The target was basic phospholipase A2 3 from Bungarus caeruleus.

Its sequence: NLQQFKNMIQCAGTRTWTAYINYGCYCGKGGSGTPVDKLDRCCYTHDHCYNQADSIPGCNPNIKTYSYTCTQPNITCTRTADACAKFLCDCDRTAAICFASAPYNINNIMISASNSCQ

The starting nanobody: ELQLVESGGGLVQAGGSLTVSCAASGDVSNILIMGWSRQAPGKERELVAEISSDDIILYADTVKGRFTISRDNAKNTLYLQMNSLKPEDTAMYYCAATQERDYKLITHWGQGTQVTVSG

Predicted complex (target, then binder):
Amino acid sequence: NLQQFKNMIQCAGTRTWTAYINYGCYCGKGGSGTPVDKLDRCCYTHDHCYNQADSIPGCNPNIKTYSYTCTQPNITCTRTADACAKFLCDCDRTAAICFASAPYNINNIMISASNSCQ
Amino acid sequence: ELQLVESGGGLVQAGGSLTVSCAASGDVSNILIMGWSRQAPGKERELVAEISSDDIILYADTVKGRFTISRDNAKNTLYLQMNSLKPEDTAMYYCAATQERDYKLITHWGQGTQVTVSG
């Protein structure tokens, strides 16, 4: 669920989750245009991953609880037969690791309405 | 719907100081980030400063040490104290807030307040 993803972000990296809610063209709100940097590409991929969850009945990324462990900075998704839980945990884990490895550029904060995202 | 109204802009001499304010009204629930951006004629809008609900503050390098962002949660008002102003700081200053509603993030913008630095 969304709270688990926020916790993963803080497990894998050093920034709080609020750093990622209005960044580039895709971080926070789904958007348009070409991702502006590596961090924005992480968000684009994560948005796309969530869109794929639509093919799994009842698989709502915001509320579906999965099982994982954090041994900082490592995230481990618990093995499960629940297709939705497995898929969403993998989406969130991949994004959290991607965020932690990406450079953060303050100039890309709050640009989703700009010409850069068209 | 969340409404943002900026005030306090005006003409100021280089080296002077000015405080701009942003009053938030209407649906003020779940505001996660508030900030100031500015747009000079012929330029793209650029971030000046932002403050998160967890009190994490970021400044653009061009204003660091001169500008201070703060907020008063009781009044739902965001402030930008601008010191040591330069002609390059001349711009329309916009307040912005990012709000979560129904698991969606929505960024709201004010109409802006003009700051003009002469000399």

Every structure and every effect on binding described here was predicted by computation, not measured.

The first trial combined I57K and Y103G in the binder (numbered sequentially along the chain), and was predicted to weaken binding greatly. I57 in CDR2 had made no lasting contact, whereas Y103 in CDR3 had rested against target N62 and I63. The variant could not be placed reliably on the target, perhaps because that ring was gone.

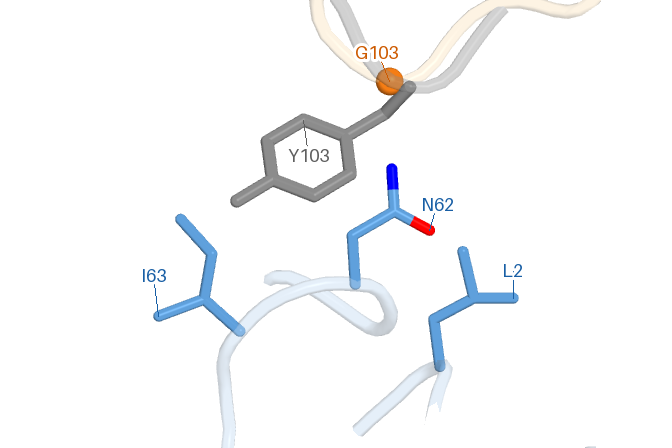
Y103G near target L2, N62 and I63, with the old side chain in gray, the new residue in orange and the target's residues in blue. Dashes in these pictures mark polar contacts in a single prediction; a bond that most other predictions lack is treated as absent in the text.

Pairing D102G with Y103G, again in the starting design, was also predicted to weaken binding sharply. Binder D102 had no regular partner on the target, and the variant found no convincing position. Besides removing the ring, adjacent glycines may have made CDR3 too flexible.

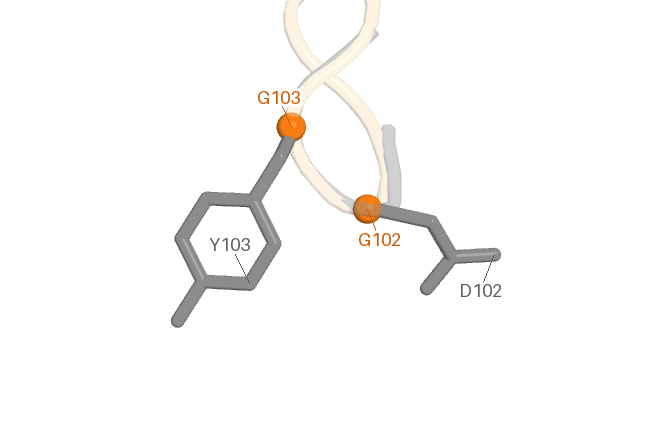
D102G and Y103G, with the old binder laid onto the new pose and no target residue close enough to draw.

Next came I33L, S53F and L58I, which together were predicted to strengthen binding. In CDR1, L33 kept target I21 but let go of T18. In CDR2, F53 lay against target W17 and T18, where serine had made no lasting contact, and I58 settled onto target I106 and I109, which leucine had only grazed. Binder A96 also met target M110. Covering more nonpolar surface probably helped, though no single substitution could be credited. All three were carried forward as the best design so far.

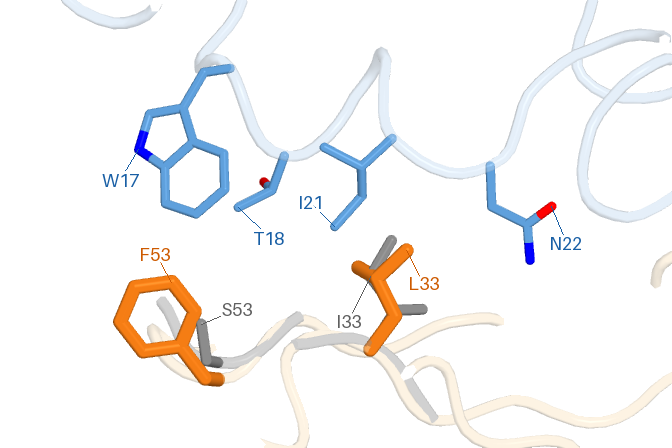
I33L and S53F beside target W17, T18, I21 and N22.

On that background, L105E was predicted to weaken binding severely. This CDR3 leucine had sat against target I21 and G28, and with glutamate no dependable complex emerged. A likely reason is that such a nonpolar patch cannot repay the cost of stripping water from a charge.

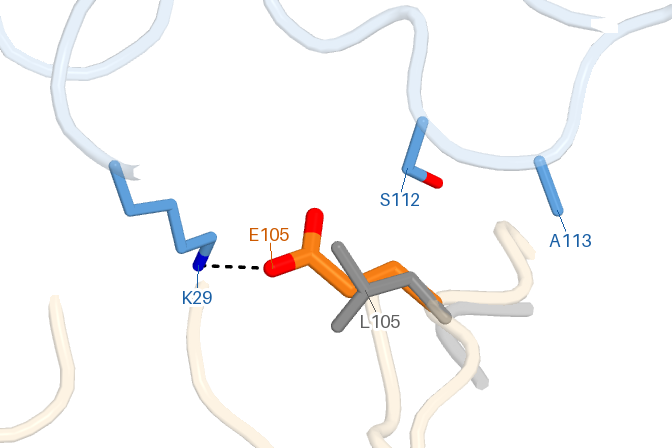
L105E with target K29, S112 and A113, the old binder overlaid on the new pose.

G35M with F53D was predicted to weaken binding. Methionine in CDR1 reached target M110, which glycine had scarcely met, but aspartate lost target W17 and only brushed T18. Binder L33 and T98 gained contacts, while S52 and I58 came away from the target. Trading an aromatic ring for a small charged group may have outweighed the gains.

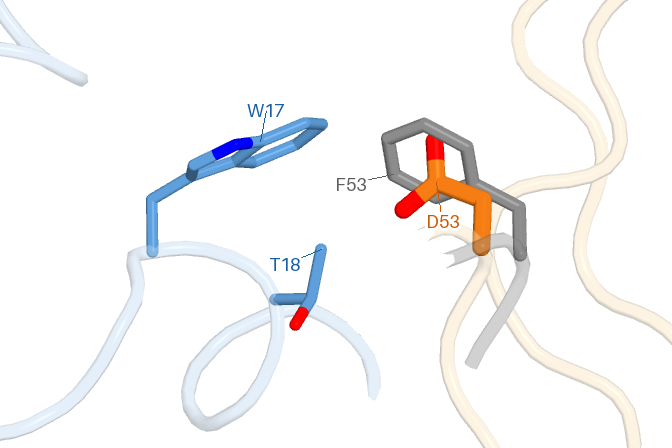
F53D next to target W17 and T18.

For L32F, F53L and A96I together, the prediction was greatly weakened binding. Binder L32 had touched target W17 and I21, F53 had covered target W17 and T18, and A96 had met target M110. With all three reshaped and no trustworthy pose, the cause could not be assigned.

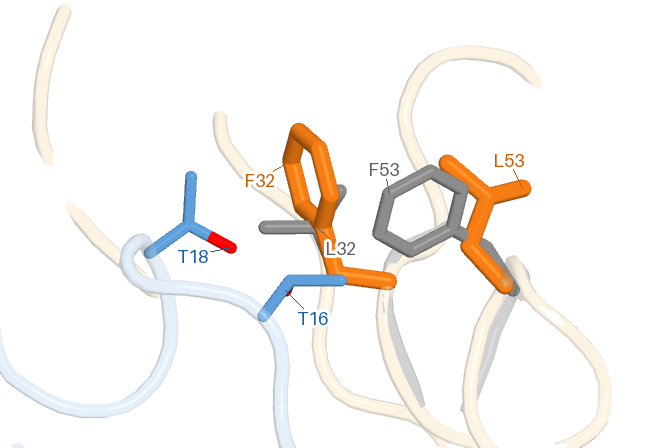
L32F and F53L with target T16 and T18, the old binder superimposed on the new pose.

A trial of G35E and F53I was predicted to weaken binding markedly. Glutamate lay against target M110, while isoleucine lost target W17 and hardly reached T18. Among other shifts, binder T98 gave up its hydrogen bond to target N22. Either the charge beside methionine or the missing ring could have been responsible.

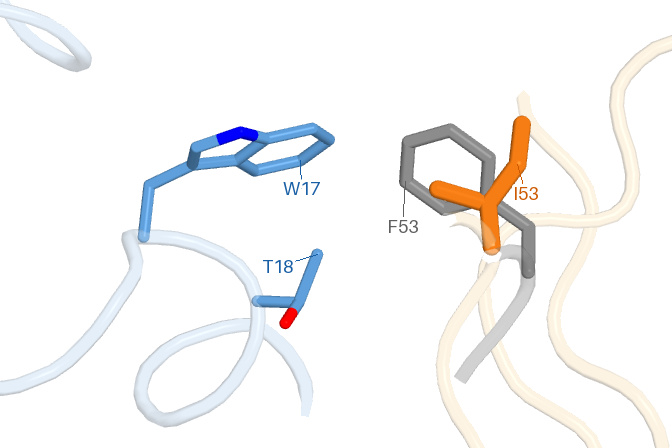
F53I alongside target W17 and T18.

The single substitution L105Y was predicted to strengthen binding greatly. Tyrosine kept leucine's contacts with target I21 and G28 and extended to W17, suggesting that the larger ring covered this nonpolar patch more fully. Binder T98 gained target I21 and binder Y103 gained target L2, although binder S52 left target T18. This became the best design so far.

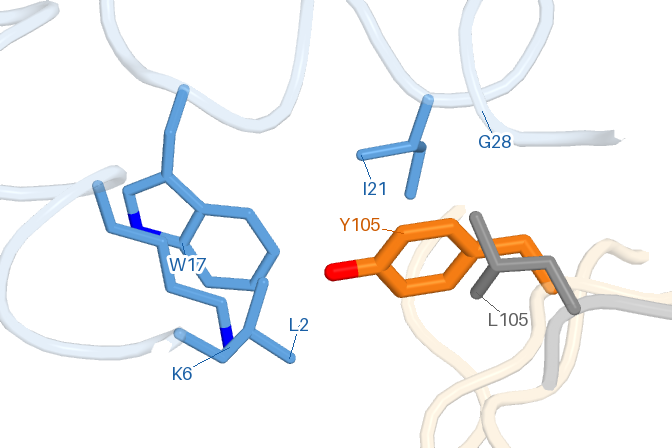
L105Y among target L2, K6, W17, I21 and G28.

Adding A96L and T98Y in CDR3 was predicted to weaken binding drastically. Alanine had just skimmed target M110, while threonine had touched target I21 and hydrogen-bonded to N22. The variant had no reliable placement, possibly because these sites lacked room for larger side chains.

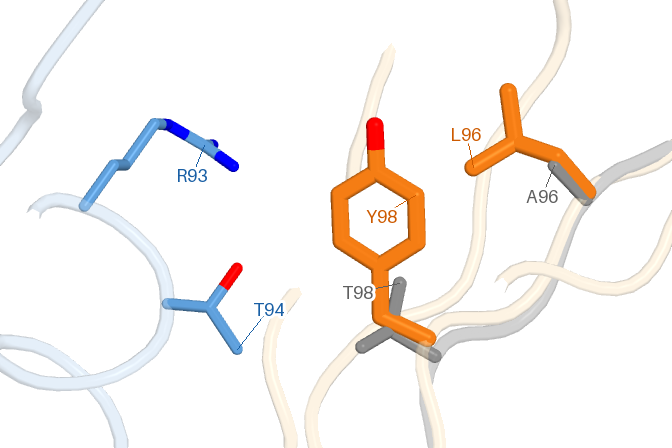
A96L and T98Y with target R93 and T94, the old binder laid over the new pose.

Y105L together with T107H was predicted to strengthen binding. The restored leucine gave up target W17 but held I21 and G28. Histidine preserved threonine's hydrogen bond to target N22 and also pressed against N22 and K29, and binder L47 gained target I106. This variant differed only by T107H from the design that preceded L105Y, so histidine earned the credit, plausibly by offering both a polar atom and a flat ring. It took over as the best design so far.

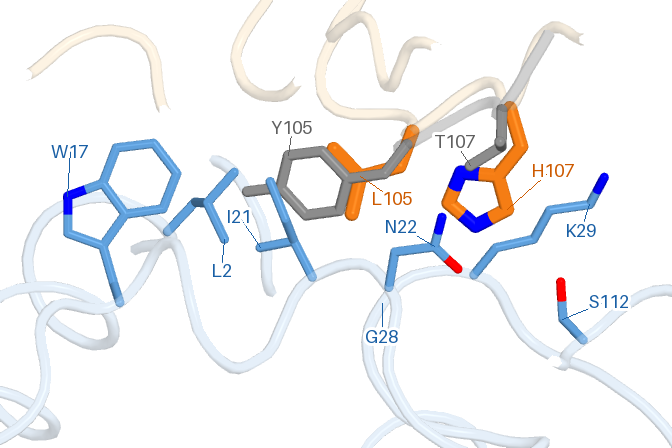
Y105L and T107H amid target W17, I21, N22, G28 and K29.

Binding was predicted to weaken with L33T and F53Y. Threonine still touched target I21, but tyrosine kept only target T18 and lost W17. New hydrogen bonds, from binder E44 to target N115 and from the backbone of binder Y103 to target N62, did not compensate. Both substitutions added a hydroxyl, which may have suited this largely nonpolar surface poorly.

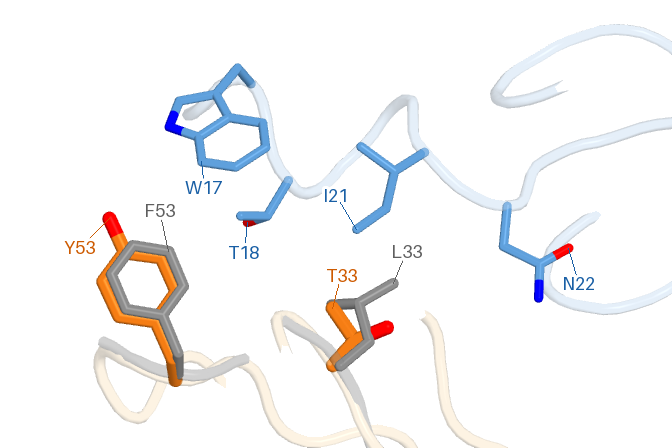
L33T and F53Y near target W17, T18, I21 and N22.

Y103G on its own was predicted to weaken binding sharply. Glycine made a backbone hydrogen bond to target N62, but the ring's packing against target N62 and I63 vanished. In the binder's framework, L47 lost target I106 and W109 lost target M110. The tyrosine thus mattered in itself, and may have steadied the whole binder's orientation.

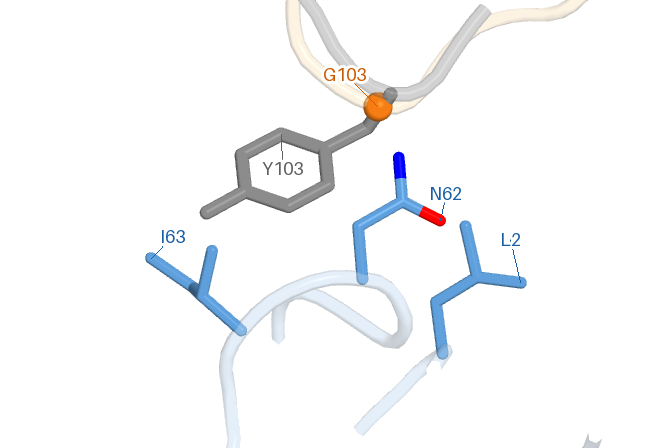
Y103G beside target L2, N62 and I63.

L105V was predicted to leave binding essentially unchanged. Valine held target G28 but no longer reached I21, while binder A96 picked up target M110. A smaller nonpolar side chain was apparently tolerated here, but the best design so far kept its leucine.

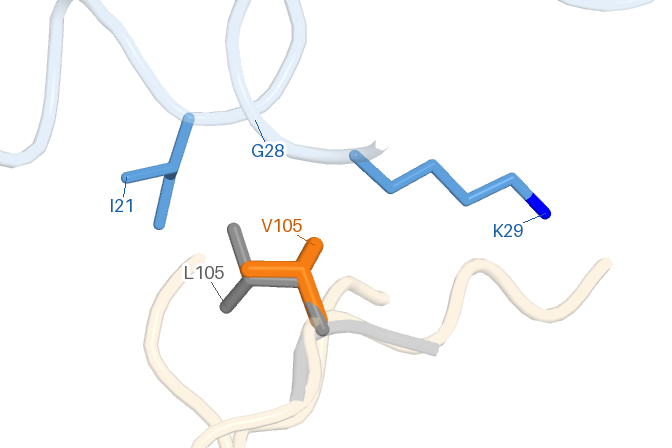
L105V with target I21, G28 and K29.

The combination of L33A, L105Y and H107T was predicted to weaken binding. Alanine scarcely reached target I21, tyrosine met target I21 and G28 without W17, and threonine kept only the hydrogen bond to target N22. Binder T98 also lost its bond to that asparagine. Since Y105 with T107 had already been surpassed, alanine's share of the loss was unclear.

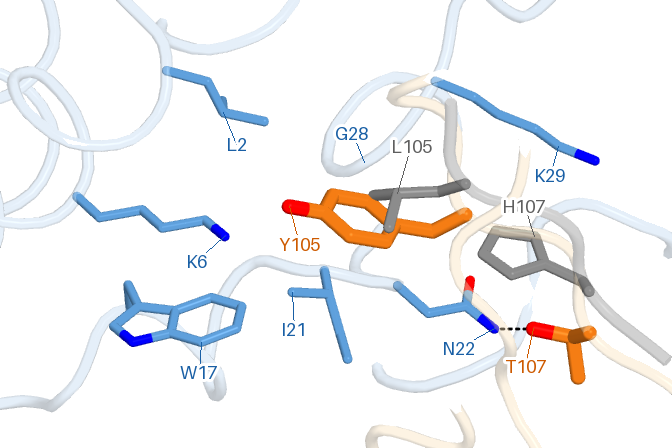
L105Y and H107T among target W17, I21, N22, G28 and K29.

In CDR2, S52Y was predicted to weaken binding severely. Serine had fitted against target T18, and with tyrosine the binder had no credible pose. The ring was probably too large for that space.

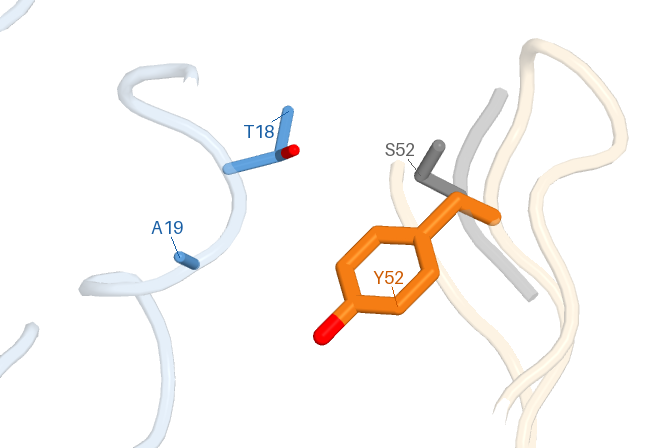
S52Y near target T18 and A19, the old binder overlaid on the new pose.

E50M, also in CDR2, was predicted to weaken binding greatly. Glutamate and methionine alike only brushed target I109 and M110, so the local contacts did not explain the result. Elsewhere the interface shifted, with some gains, but binder L47 and I58 both lost target I106, and binder T98 lost target I21.

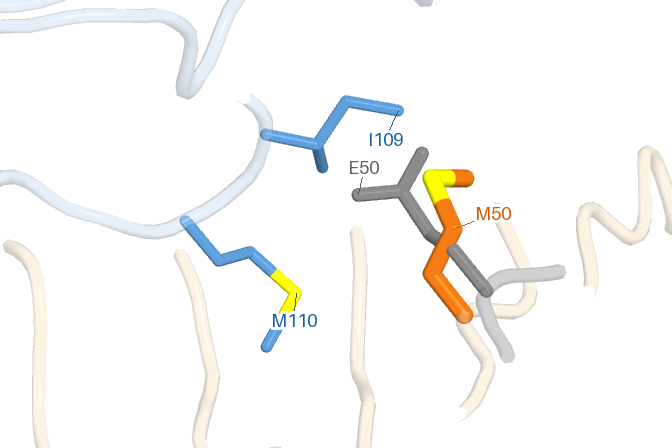
E50M beside target I109 and M110.

Making F53I, Y103G and H107T at once was predicted to weaken binding by a wide margin. Isoleucine kept target W17 but lost T18, glycine only grazed target N62, and threonine hydrogen-bonded to target N22 without histidine's packing. Y103G alone had been very costly, so the other two could not be judged separately.

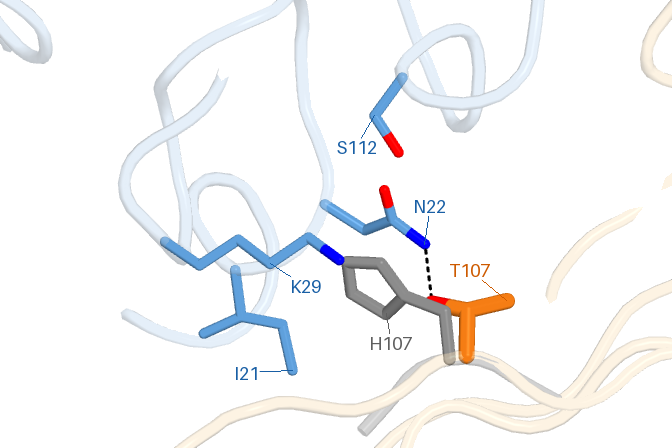
H107T with target I21, N22, K29 and S112.

With I58Q and Y103G, binding was predicted to weaken steeply. Glutamine held target I109 but lost I106, and glycine made only glancing contact with target L2 and N62. Gains elsewhere, including a hydrogen bond from binder E44 to target S116, were not enough. The missing tyrosine could have accounted for the loss by itself.

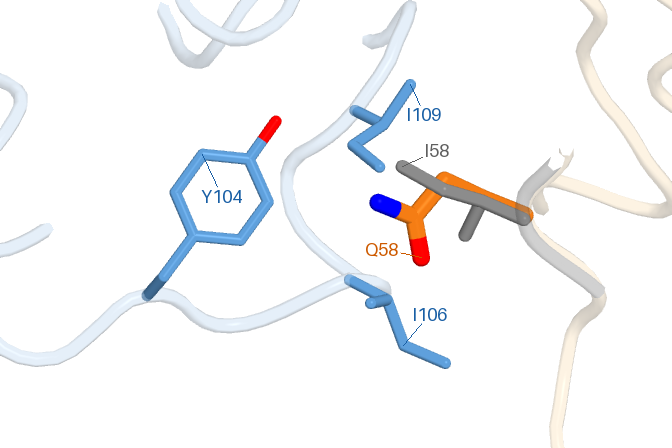
I58Q near target Y104, I106 and I109.

L33V was predicted to weaken binding. Valine touched target I21 as leucine had, but binder T98 lost its hydrogen bond to target N22, and binder L47 and H107 left target I106 and K29, respectively. The shorter side chain may have changed how the binder sat.

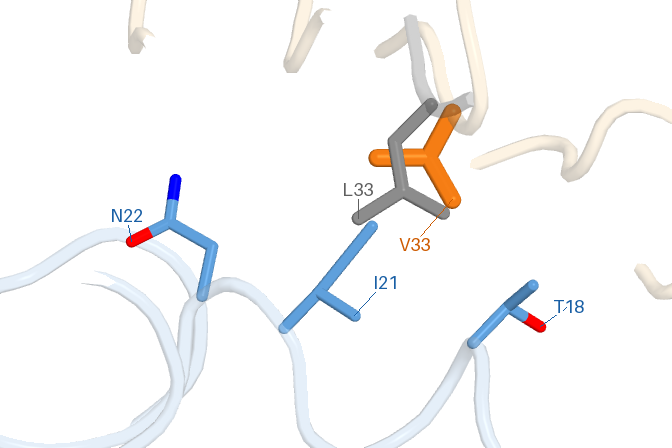
L33V next to target T18, I21 and N22.

The best design overall therefore carried I33L, S53F, L58I and T107H. It had a confidently modelled interface and was predicted to bind far more strongly than the start.

Its sequence: ELQLVESGGGLVQAGGSLTVSCAASGDVSNILLMGWSRQAPGKERELVAEISFDDIIIYADTVKGRFTISRDNAKNTLYLQMNSLKPEDTAMYYCAATQERDYKLIHHWGQGTQVTVSG

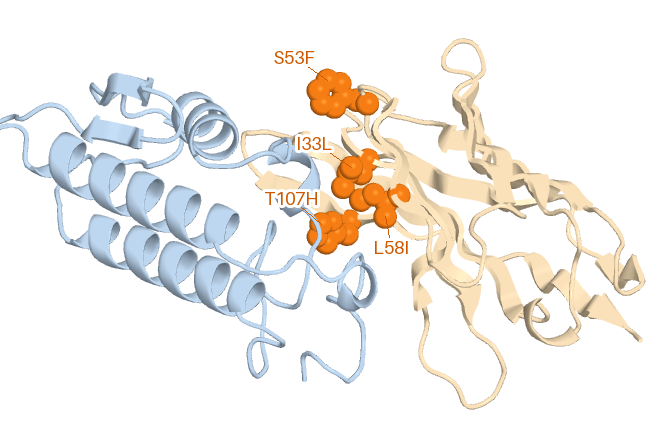
The whole final complex, with the target in pale blue, the binder in pale orange and the side chains that differ from the start as orange spheres.

The predictions favored a binder that covered target W17, T18 and I21 with nonpolar side chains: leucines at 32 and 33 and phenylalanine at 53, beside a small serine at 52. A second nonpolar patch, target I106, I109 and M110, was served by binder I58 and framework residues L47 and W109.

In CDR3, they favored tyrosine at 103 against target N62 and I63, and threonine at 98 and histidine at 107 hydrogen-bonding to target N22. Position 105 suited a hydrophobic side chain: valine did about as well as leucine, and tyrosine did much better alongside T107 but was never tried with H107. Binder E100 formed a salt bridge with target K6, though it was never varied.

The clearest things to avoid, by these predictions, were glycine at 103, a negative charge at 105, a bulky ring at 52, methionine in place of E50 and, less severely, shortening L33 to valine. Replacing F53 and enlarging residues 35, 96 or 98 also fared poorly, but were only tried in combination with other substitutions.